# Antibody Fv variants against a 4-oxalocrotonate tautomerase domain-containing protein

Target, from Micrococcaceae: MPHPYPQVLDVQVKDAKTKDTAISTAVQELIPEAVRSRTGISVTRRSITDFQVAVDVSVPCGEIHERVRI

Starting Fv, with heavy (HC) and light (LC) chains each numbered sequentially: VH: EVQLVESGGDLVKPGGSLKLSCAASGFTVSSYWMSWVRQTPDKRLEWVATIFGIGGTTYYPDTVKGRFTISRDNAKNTLYLQMSSLKSEDTAMYYCTRWPPATKFFYLYMEYWGQGTSVTVSS VL: NIMMTQSPSSLAVSAGEKVTMNCKSSQSLLLPPFGKNLLAWYQQKPGQSPKLLIYWASTRASGVPDRFTGSGSGTDFTLTISSVQTEDLAVYYCHQTDPFSANTFGGGTKLEIK

In silico complex, binder last:
């Protein structure tokens, strides 16, 4: 299916100074698909440095929800 | 402080080419959705290009697709619009815009606008 | 493409009067289940670039005076200025902001102050 928009991005944060920017950039990449599919976006911390940013049906469309899954 | 300063607008003949620049300060261009919007002489606003994401995905309306290319140079913190095959209908003030960062909600609007650079396409 | 139509194209009022201007889209801008409309309003004063006033059809941007009110949902939207000030001389634009669609602007409403 030719969807040029990603649905999931894995983000590895190099330091605390760039964390918020890296996560916000990844979220912005997913917004077009989230709007198309009428869903929200989850930001899941998997470790100190690793996050998963995903289009997520359990998150209300238009919202970005942070989670921890360690 | 966020600033966007466009430059490179000029008088060009139909069929010509022109490259516009938007120098950004106060933020990193690669971290935000950036767009070009033009205002024609009748004061109508028309979106003409967007670039976003880590990979720099680009979007265009059909009116300019294939003729205009949005790009950025992250080292210079500068956004570009390469225009080719210019037509009289491309005559406009060209604005560089930045969309807001993504936080808790989809904040979808053009948050910052530059002062514009003028392009005239005339014989 | 979503067509955006604004009315009236221009109007003139005295300071202190109430002003209402309309924006209509060819398709619904409501984003269920979010419950927000992907519509923004911008103000462009003479010689200036556009400035954000309202997003999500009815939410005022930071620093925007309370006299500016956005309302409406779906395809019909309204910007109201409850008591016009002389500095409100501008052209007002609505904007459908769906990033998946080719985002489009209305043709503008020019507000003049007598």
């Amino acid at each position: 299916m030719p969807h040029p928009y990603p649905q999931v991005l894995d983000v590895q944060v190099k330091d605390a100074k760039t964390k918020d920017t890296a996560i916000s950039t990844a979220v912005q990449e997913l917004i077009p698909e989230a709007v198309r599919s009428r869903t929200g976006i989850s930001v899941t911390r998997r470790s100190i440095t690793d996050f998963q940013v995903a289009v997520d049906v359990s998150v209300p469309c238009g919202e970005i929800h942070e989670r921890v899954r360690i | 402080e966020v600033q966007l300063v466009e430059s490179g607008g000029d008088l060009v003949k139909p069929g010509g080419s022109l490259k516009l620049s938007c120098a950004a300060s106060g933020f990193t261009v690669s971290s935000y959705w950036m767009s070009w919007v033009r205002q024609t002489p009748d004061k109508r606003l028309e979106w003409v290009a967007t670039i976003f994401g880590i990979g720099g995905t680009t979007y265009y309306p059909d009116t300019v697709k294939g003729r205009f290319t949005i790009s950025r140079d992250n080292a210079k913190n500068t956004l570009y619009l390469q225009m080719s095959s210019l037509k009289s209908e491309d005559t406009a003030m060209y604005y560089c815009t930045r969309w807001p960062p993504a936080t808790k909600f989809f904040y979808l609007y053009m948050e910052y606008w530059g002062q514009g650079t003028s392009v005239t396409v005339s014989s | 493409n979503i067509m955006m139509t604004q009315s009236p194209s221009s109007l003139a009022v005295s300071a202190g009067e109430k002003v209402t201007m309309n924006c209509k889209s060819s398709q619904s801008l409501l984003l269920p289940p979010f419950g927000k409309n992907l519509l923004a309003w911008y103000q462009q004063k003479p010689g200036q670039s556009p400035k954000l006033l309202i997003y999500w059809a009815s939410t005022r941007a930071s620093g925007v005076p309370d006299r500016f009110t956005g309302s409406g949902s779906g395809t019909d939207f309204t910007l109201t200025i409850s008591s016009v000030q002389t500095e409100d001389l501008a052209v007002y634009y609505c904007h459908q902001t769906d990033p998946f669609s080719a985002n489009t602007f209305g043709g503008g409403t020019k507000l003049e102050i007598k």

All structures and outcomes here are computed predictions, untested by experiment.

## HC Leu108Asn

This CDR-H3 swap leaves the ranking essentially unchanged. HC Leu108 packs against target Ile31, whereas polar Asn finds no lasting partner. LC Phe100 now reaches Ile31, which may compensate. The starting design remains the baseline.

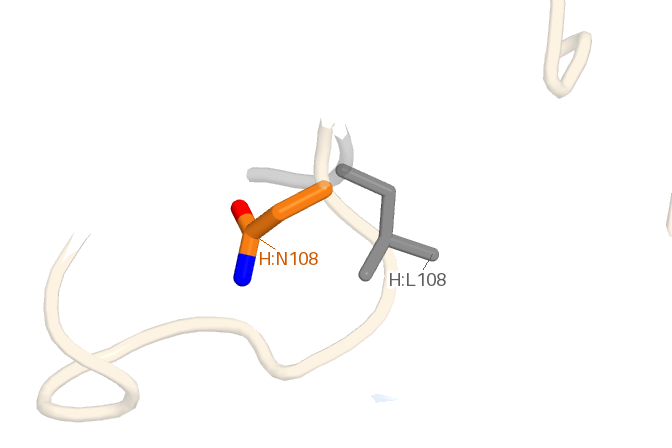
HC Leu108Asn, with the old binder superposed on the new pose, old side chain gray and new orange; target residues, blue in close-ups, are too distant to appear. The close-ups each come from a single predicted structure, whose polar contacts are dashed; the discussion ignores those that don't recur across predictions.

## HC Tyr59Phe, Thr103Trp and Phe106Ile

The variant ranks far worse and is dropped. In the baseline, HC Tyr59 rests on target Tyr5, HC Thr103 grazes Ile64, and HC Phe106 lies among target Ile31, Ala34, Val35, Ile41, Gly62 and Ile64. The variant cannot be placed reliably. Ile may underfill that hydrophobic pocket, though the swaps cannot be separated.

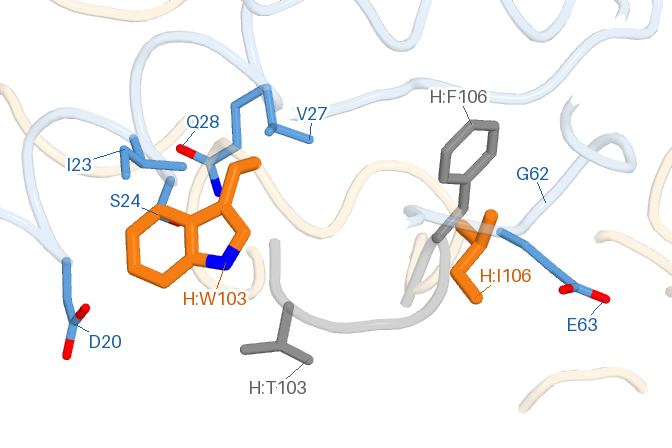
HC Phe106Ile and Thr103Trp overlaid on the baseline pose, near target Ser24, Val27 and Gly62.

## HC Lys104Ile, HC Phe106Lys and LC Pro33Ile

These swaps are predicted to be severely damaging and are discarded. No dependable pose remains. Originally, HC Lys104 hydrogen-bonds backbone to backbone with target Ile64, and LC Pro33 touches Cys61. Placing charged Lys in the hydrophobic pocket of HC Phe106 is a plausible cause.

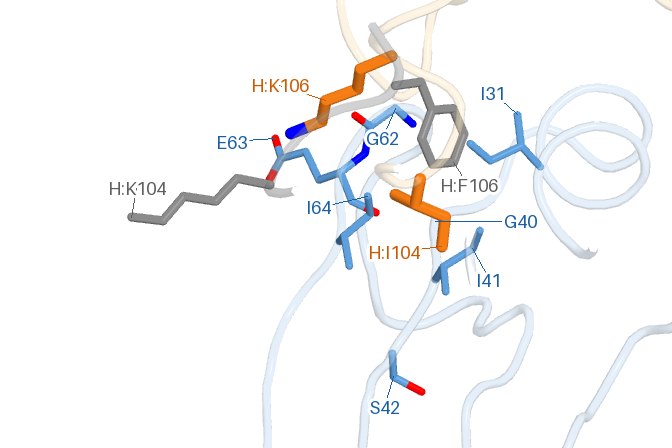
HC Phe106Lys and Lys104Ile overlaid on the baseline pose, near target Ile31, Ile41 and Ile64.

## HC Phe52Leu

The modelled interface improves with this CDR-H2 swap, which enters the baseline. Phe touches target Tyr5, Glu29 and Pro32, while Leu keeps only Glu29. Less contact does better here, perhaps because a smaller, flexible side chain sits more comfortably against the helix.

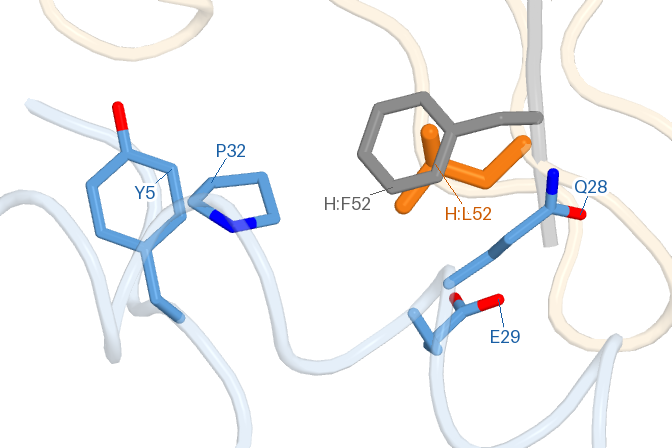
HC Phe52Leu beside target Tyr5, Glu29 and Pro32.

## HC Tyr59His, HC Lys104Arg and LC Pro99Gly

This combination ranks worse, so the baseline stands. HC His59 adds a hydrogen bond to target Tyr5, and HC Arg104 preserves the backbone bond to Ile64. LC Gly99 gives up proline's contact with target Pro32 and may loosen CDR-L3, but no swap can be singled out.

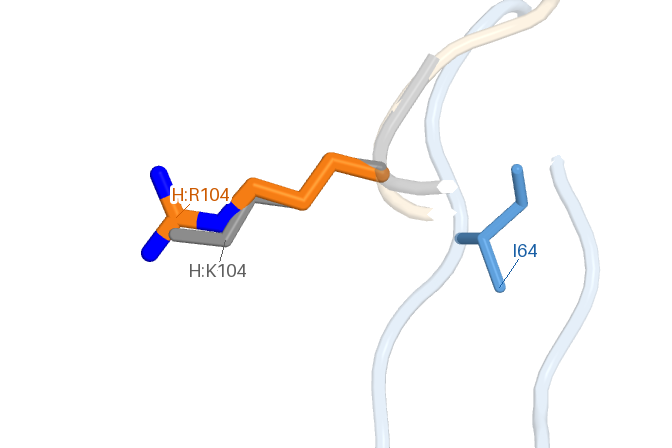
HC Lys104Arg beside target Ile64.

## HC Leu52Tyr

The swap is expected to reduce affinity and is not kept. Tyr retains target Glu29 and reaches Pro32, as Phe did, while HC Ser31 loses its backbone bond to target Thr25. Both aromatics trail Leu, suggesting that a ring crowds this spot.

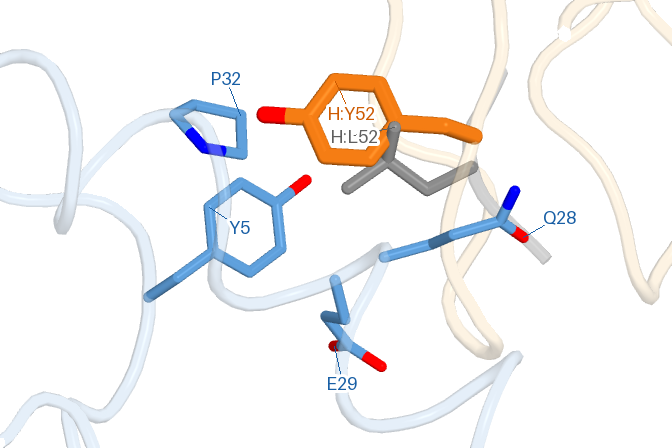
HC Leu52Tyr beside target Glu29 and Pro32.

## HC Tyr59Asn, HC Phe106Ile and LC Leu31Asn

The modelled interface deteriorates sharply, and the baseline is retained. The pose becomes too uncertain to assign contacts. All three swaps shrink or polarize packing side chains: HC Tyr59 on target Tyr5, HC Phe106 in its pocket, and LC Leu31 near target Val35 and Cys61.

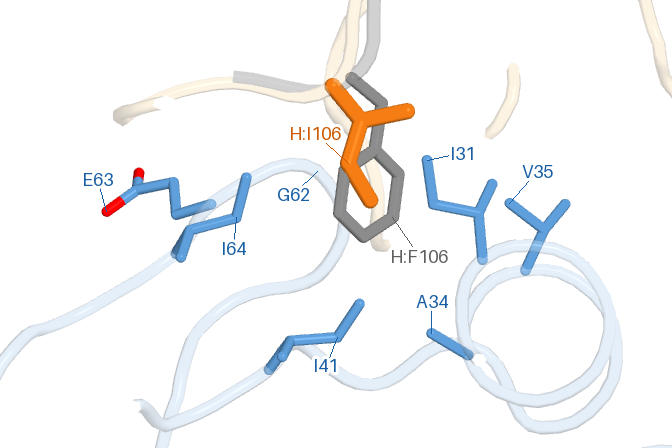
HC Phe106Ile with target Ile31, Val35, Ile41 and Ile64.

## HC Tyr32Gly, Leu52Tyr and Gly55Ala

Together these rank far worse and are set aside. HC position 32 only brushes target Gln28 either way. HC Tyr52, already unfavorable alone, again reaches target Pro32, and HC Ala55 loses glycine's backbone bond to Glu29. CDR-H3 also loses contact with target Ser24, Val27 and Ile31, hinting at a wider shift.

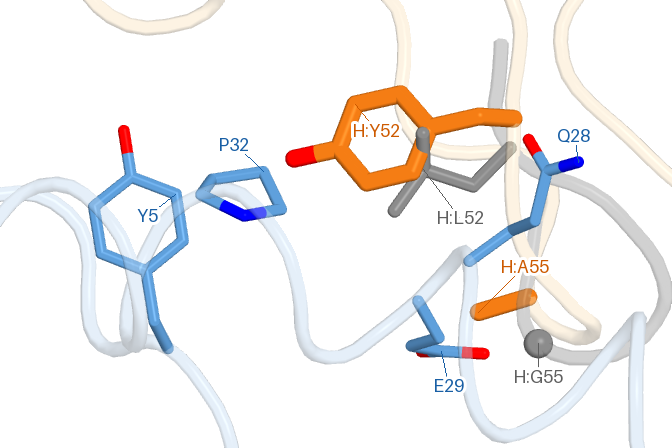
HC Leu52Tyr and Gly55Ala near target Glu29 and Pro32.

## HC Gly55Asp

This CDR-H2 swap is predicted to be strongly damaging and is rejected. The backbone bond to target Glu29 gives way to a carboxylate beside Glu29's own. Repulsion probably contributes, but neutral Ala also lost the bond, so the loop may need glycine's compactness or flexibility.

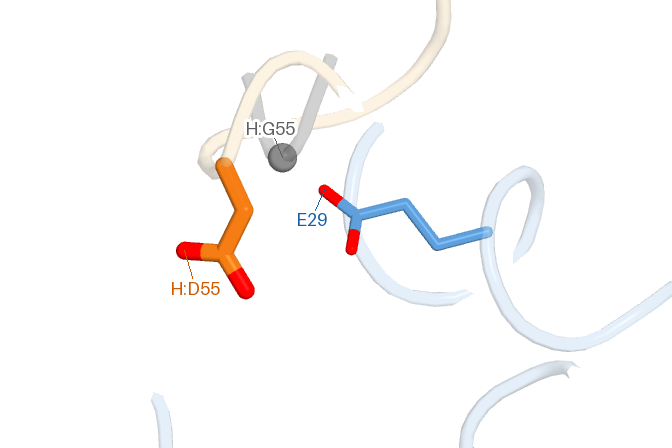
HC Gly55Asp beside target Glu29.

## HC Pro101Arg

The swap is predicted to be tolerated, with no real gain, and is not adopted. Pro only skims target Ser24 and Gln28. Arg extends from CDR-H3 along the helix, hydrogen-bonding to Ser24, Thr25 and the Thr21 backbone. Contacts lost by HC Ser31 and Ala102 may offset this.

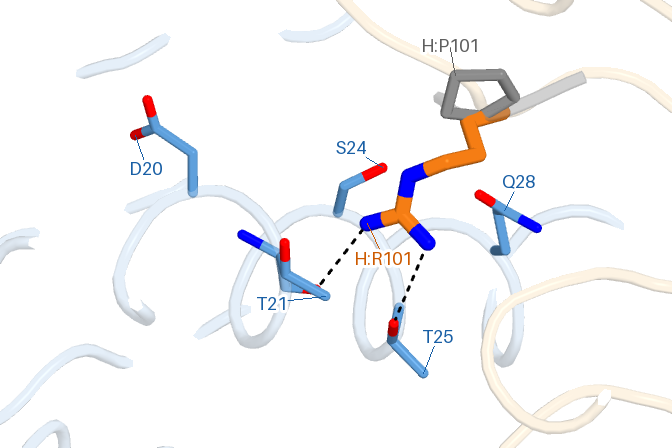
HC Pro101Arg along target Thr21, Ser24, Thr25 and Gln28.

## LC Asp98His

The ranking holds level, as does the baseline. Both Asp and His at this CDR-L3 position merely graze target Val35, which may explain why removing the negative charge matters little.

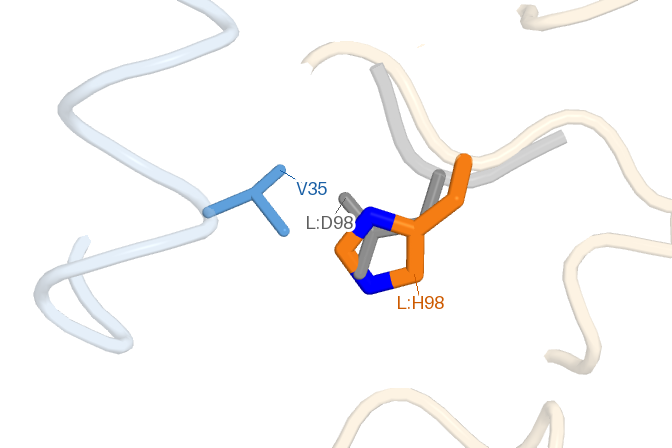
LC Asp98His near target Val35.

## HC Ile54Leu, Pro101Arg and Ala102Ser

This set is expected to enhance affinity and becomes the baseline. HC Leu54 extends its packing from target Thr25 to Ala26 and Glu29. HC Arg101 repeats its hydrogen bonds along the helix, and HC Ser102 trades Val27 packing for a backbone bond to Gln28. Since Arg101 alone was neutral, the gain probably needs at least one of the other swaps.

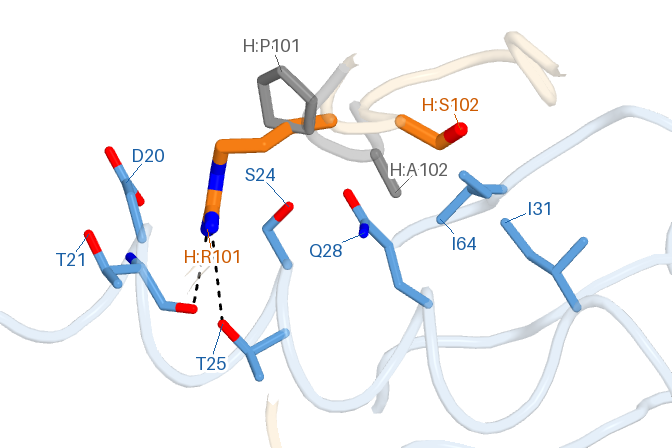
HC Ala102Ser and Pro101Arg near target Thr21, Ser24 and Gln28.

## LC Pro99Ser

The variant ranks about the same and is not carried forward. Ser loses proline's packing on target Pro32, but neighboring LC Asp98 gains a salt bridge to target Arg38, possibly an even trade.

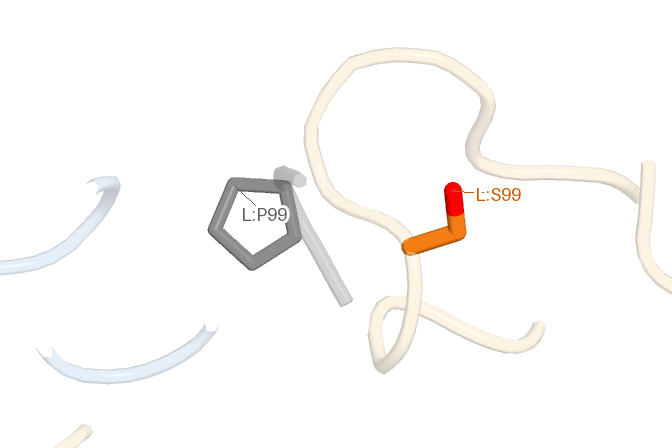
LC Pro99Ser, with the old binder superposed on the new pose and no target residue near enough to draw.

## HC Trp33Phe, HC Arg101Pro and LC Phe100Ile

The modelled interface deteriorates, leaving the baseline in place. Lacking the indole NH, HC Phe33 loses the hydrogen bond to the target Gln28 backbone, along with Ile31 packing. HC Pro101 gives up arginine's helix bonds, and LC Ile100 leaves target Tyr5 and Arg36 for Pro32. Any of these losses could contribute.

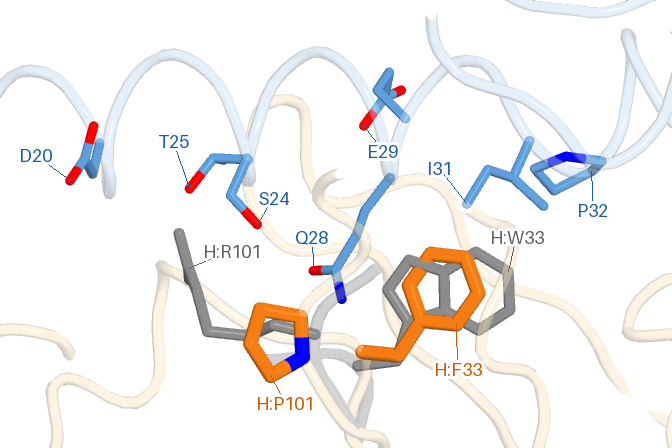
HC Trp33Phe and Arg101Pro near target Ser24, Gln28 and Ile31.

## HC Thr103Phe, Phe106Asn and Leu108Phe

These CDR-H3 swaps rank far worse and are abandoned. No trustworthy pose emerges. Small, polar Asn seems ill suited to the pocket HC Phe106 fills, although the new rings near target Ile64 and Ile31 could also interfere.

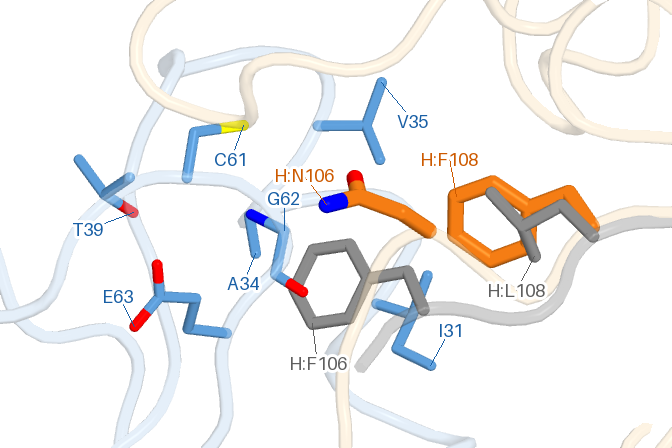
HC Phe106Asn and Leu108Phe overlaid on the baseline pose, near target Ile31, Val35 and Gly62.

## HC Tyr32Phe, Arg101Glu and Phe106Tyr

This variant is expected to reduce affinity, and the baseline stays. HC Phe32, like Tyr, scarcely meets target Gln28, and HC Glu101 loses arginine's helix bonds. HC Tyr106 keeps the pocket contacts and adds a hydrogen bond to the target Thr39 backbone. An aromatic ring thus appears to preserve the pose, though the hydroxyl's own effect is unresolved.

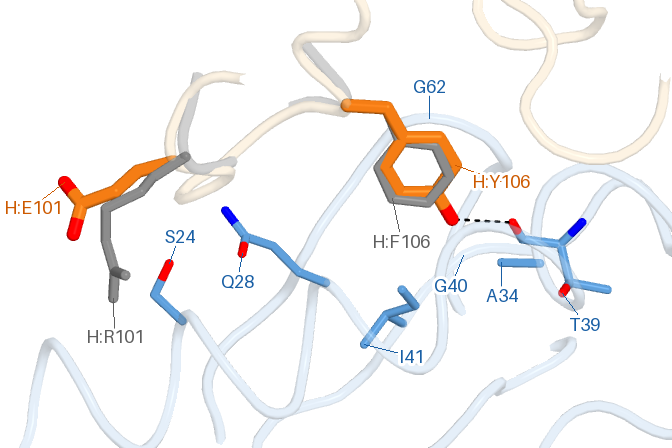
HC Phe106Tyr and Arg101Glu near target Ser24, Gln28, Thr39 and Ile41.

## HC Ser30Gly, HC Ser31Thr and LC Pro33Gly

The combination is predicted to be advantageous and joins the baseline. In CDR-H1, position 30 has no lasting target contact before or after, while Thr31, with its extra methyl, now packs on target Thr21. LC Gly33 largely releases target Pro60, and LC Pro99 gains Val35. These small changes do not reveal which swap helps.

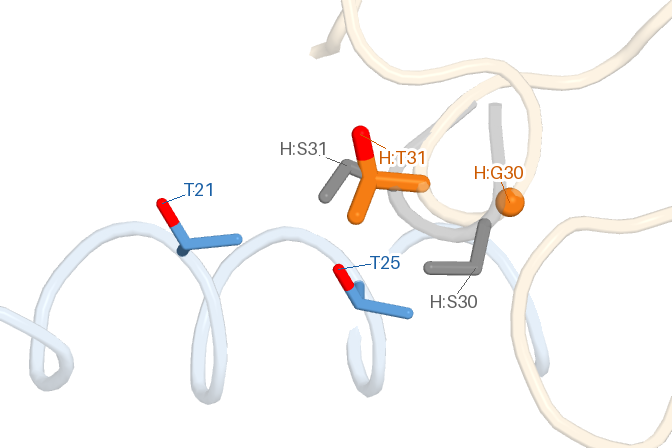
HC Ser31Thr and Ser30Gly near target Thr21 and Thr25.

## HC Lys104Tyr

This CDR-H3 swap ranks worse and is left out. The backbone bond to target Ile64 survives, but HC Ser102 loses its bond to Gln28. The ring may nudge the loop, although the contacts explain the drop only partly.

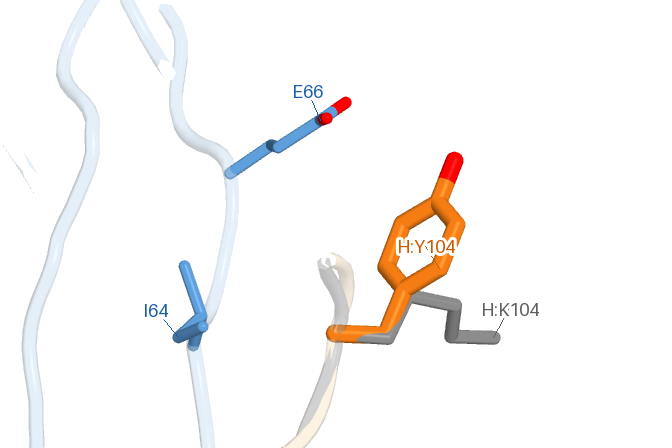
HC Lys104Tyr near target Ile64 and Glu66.

## What the predictions favor

The best design carries HC Ser30Gly, Ser31Thr, Phe52Leu, Ile54Leu, Pro101Arg and Ala102Ser, plus LC Pro33Gly. It ranks far better than the start, with a confidently predicted interface.

Final sequence: VH: EVQLVESGGDLVKPGGSLKLSCAASGFTVGTYWMSWVRQTPDKRLEWVATILGLGGTTYYPDTVKGRFTISRDNAKNTLYLQMSSLKSEDTAMYYCTRWPRSTKFFYLYMEYWGQGTSVTVSS VL: NIMMTQSPSSLAVSAGEKVTMNCKSSQSLLLPGFGKNLLAWYQQKPGQSPKLLIYWASTRASGVPDRFTGSGSGTDFTLTISSVQTEDLAVYYCHQTDPFSANTFGGGTKLEIK

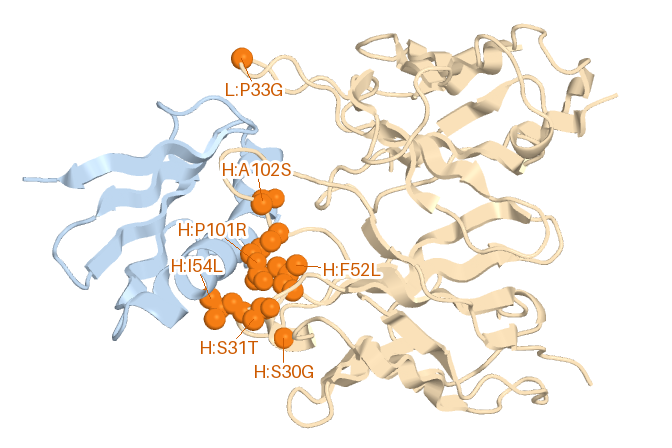
The final complex, target pale blue and binder pale orange, with side chains that differ from the start as orange spheres.

The predictions favor an aromatic anchor at HC 106, with Phe filling the pocket around target Ile31, Val35, Ile41 and Ile64. Backbone bonds from HC 104 and 106 hold CDR-H3 against target Ile64 and Gly62.

Along the target helix, they favor HC Trp33 at Gln28, Leu at HC 52 and Gly at HC 55 near Glu29. HC Thr31, Leu54, Arg101 and Ser102 suit the stretch from Thr21 to Glu29, though their gains come only in combinations. HC Tyr59 and LC Phe100 cover target Tyr5, while LC Leu31 and Phe34 cover Cys61. HC 108 and LC 98 and 99 tolerate the polar swaps tried singly.

The predictions disfavor rings at HC 52, Tyr at HC 104 and an acid at HC 55. Every variant with a nonaromatic HC 106 loses a reliable pose, although each also carries other swaps. Extra contacts alone do not ensure a better ranking.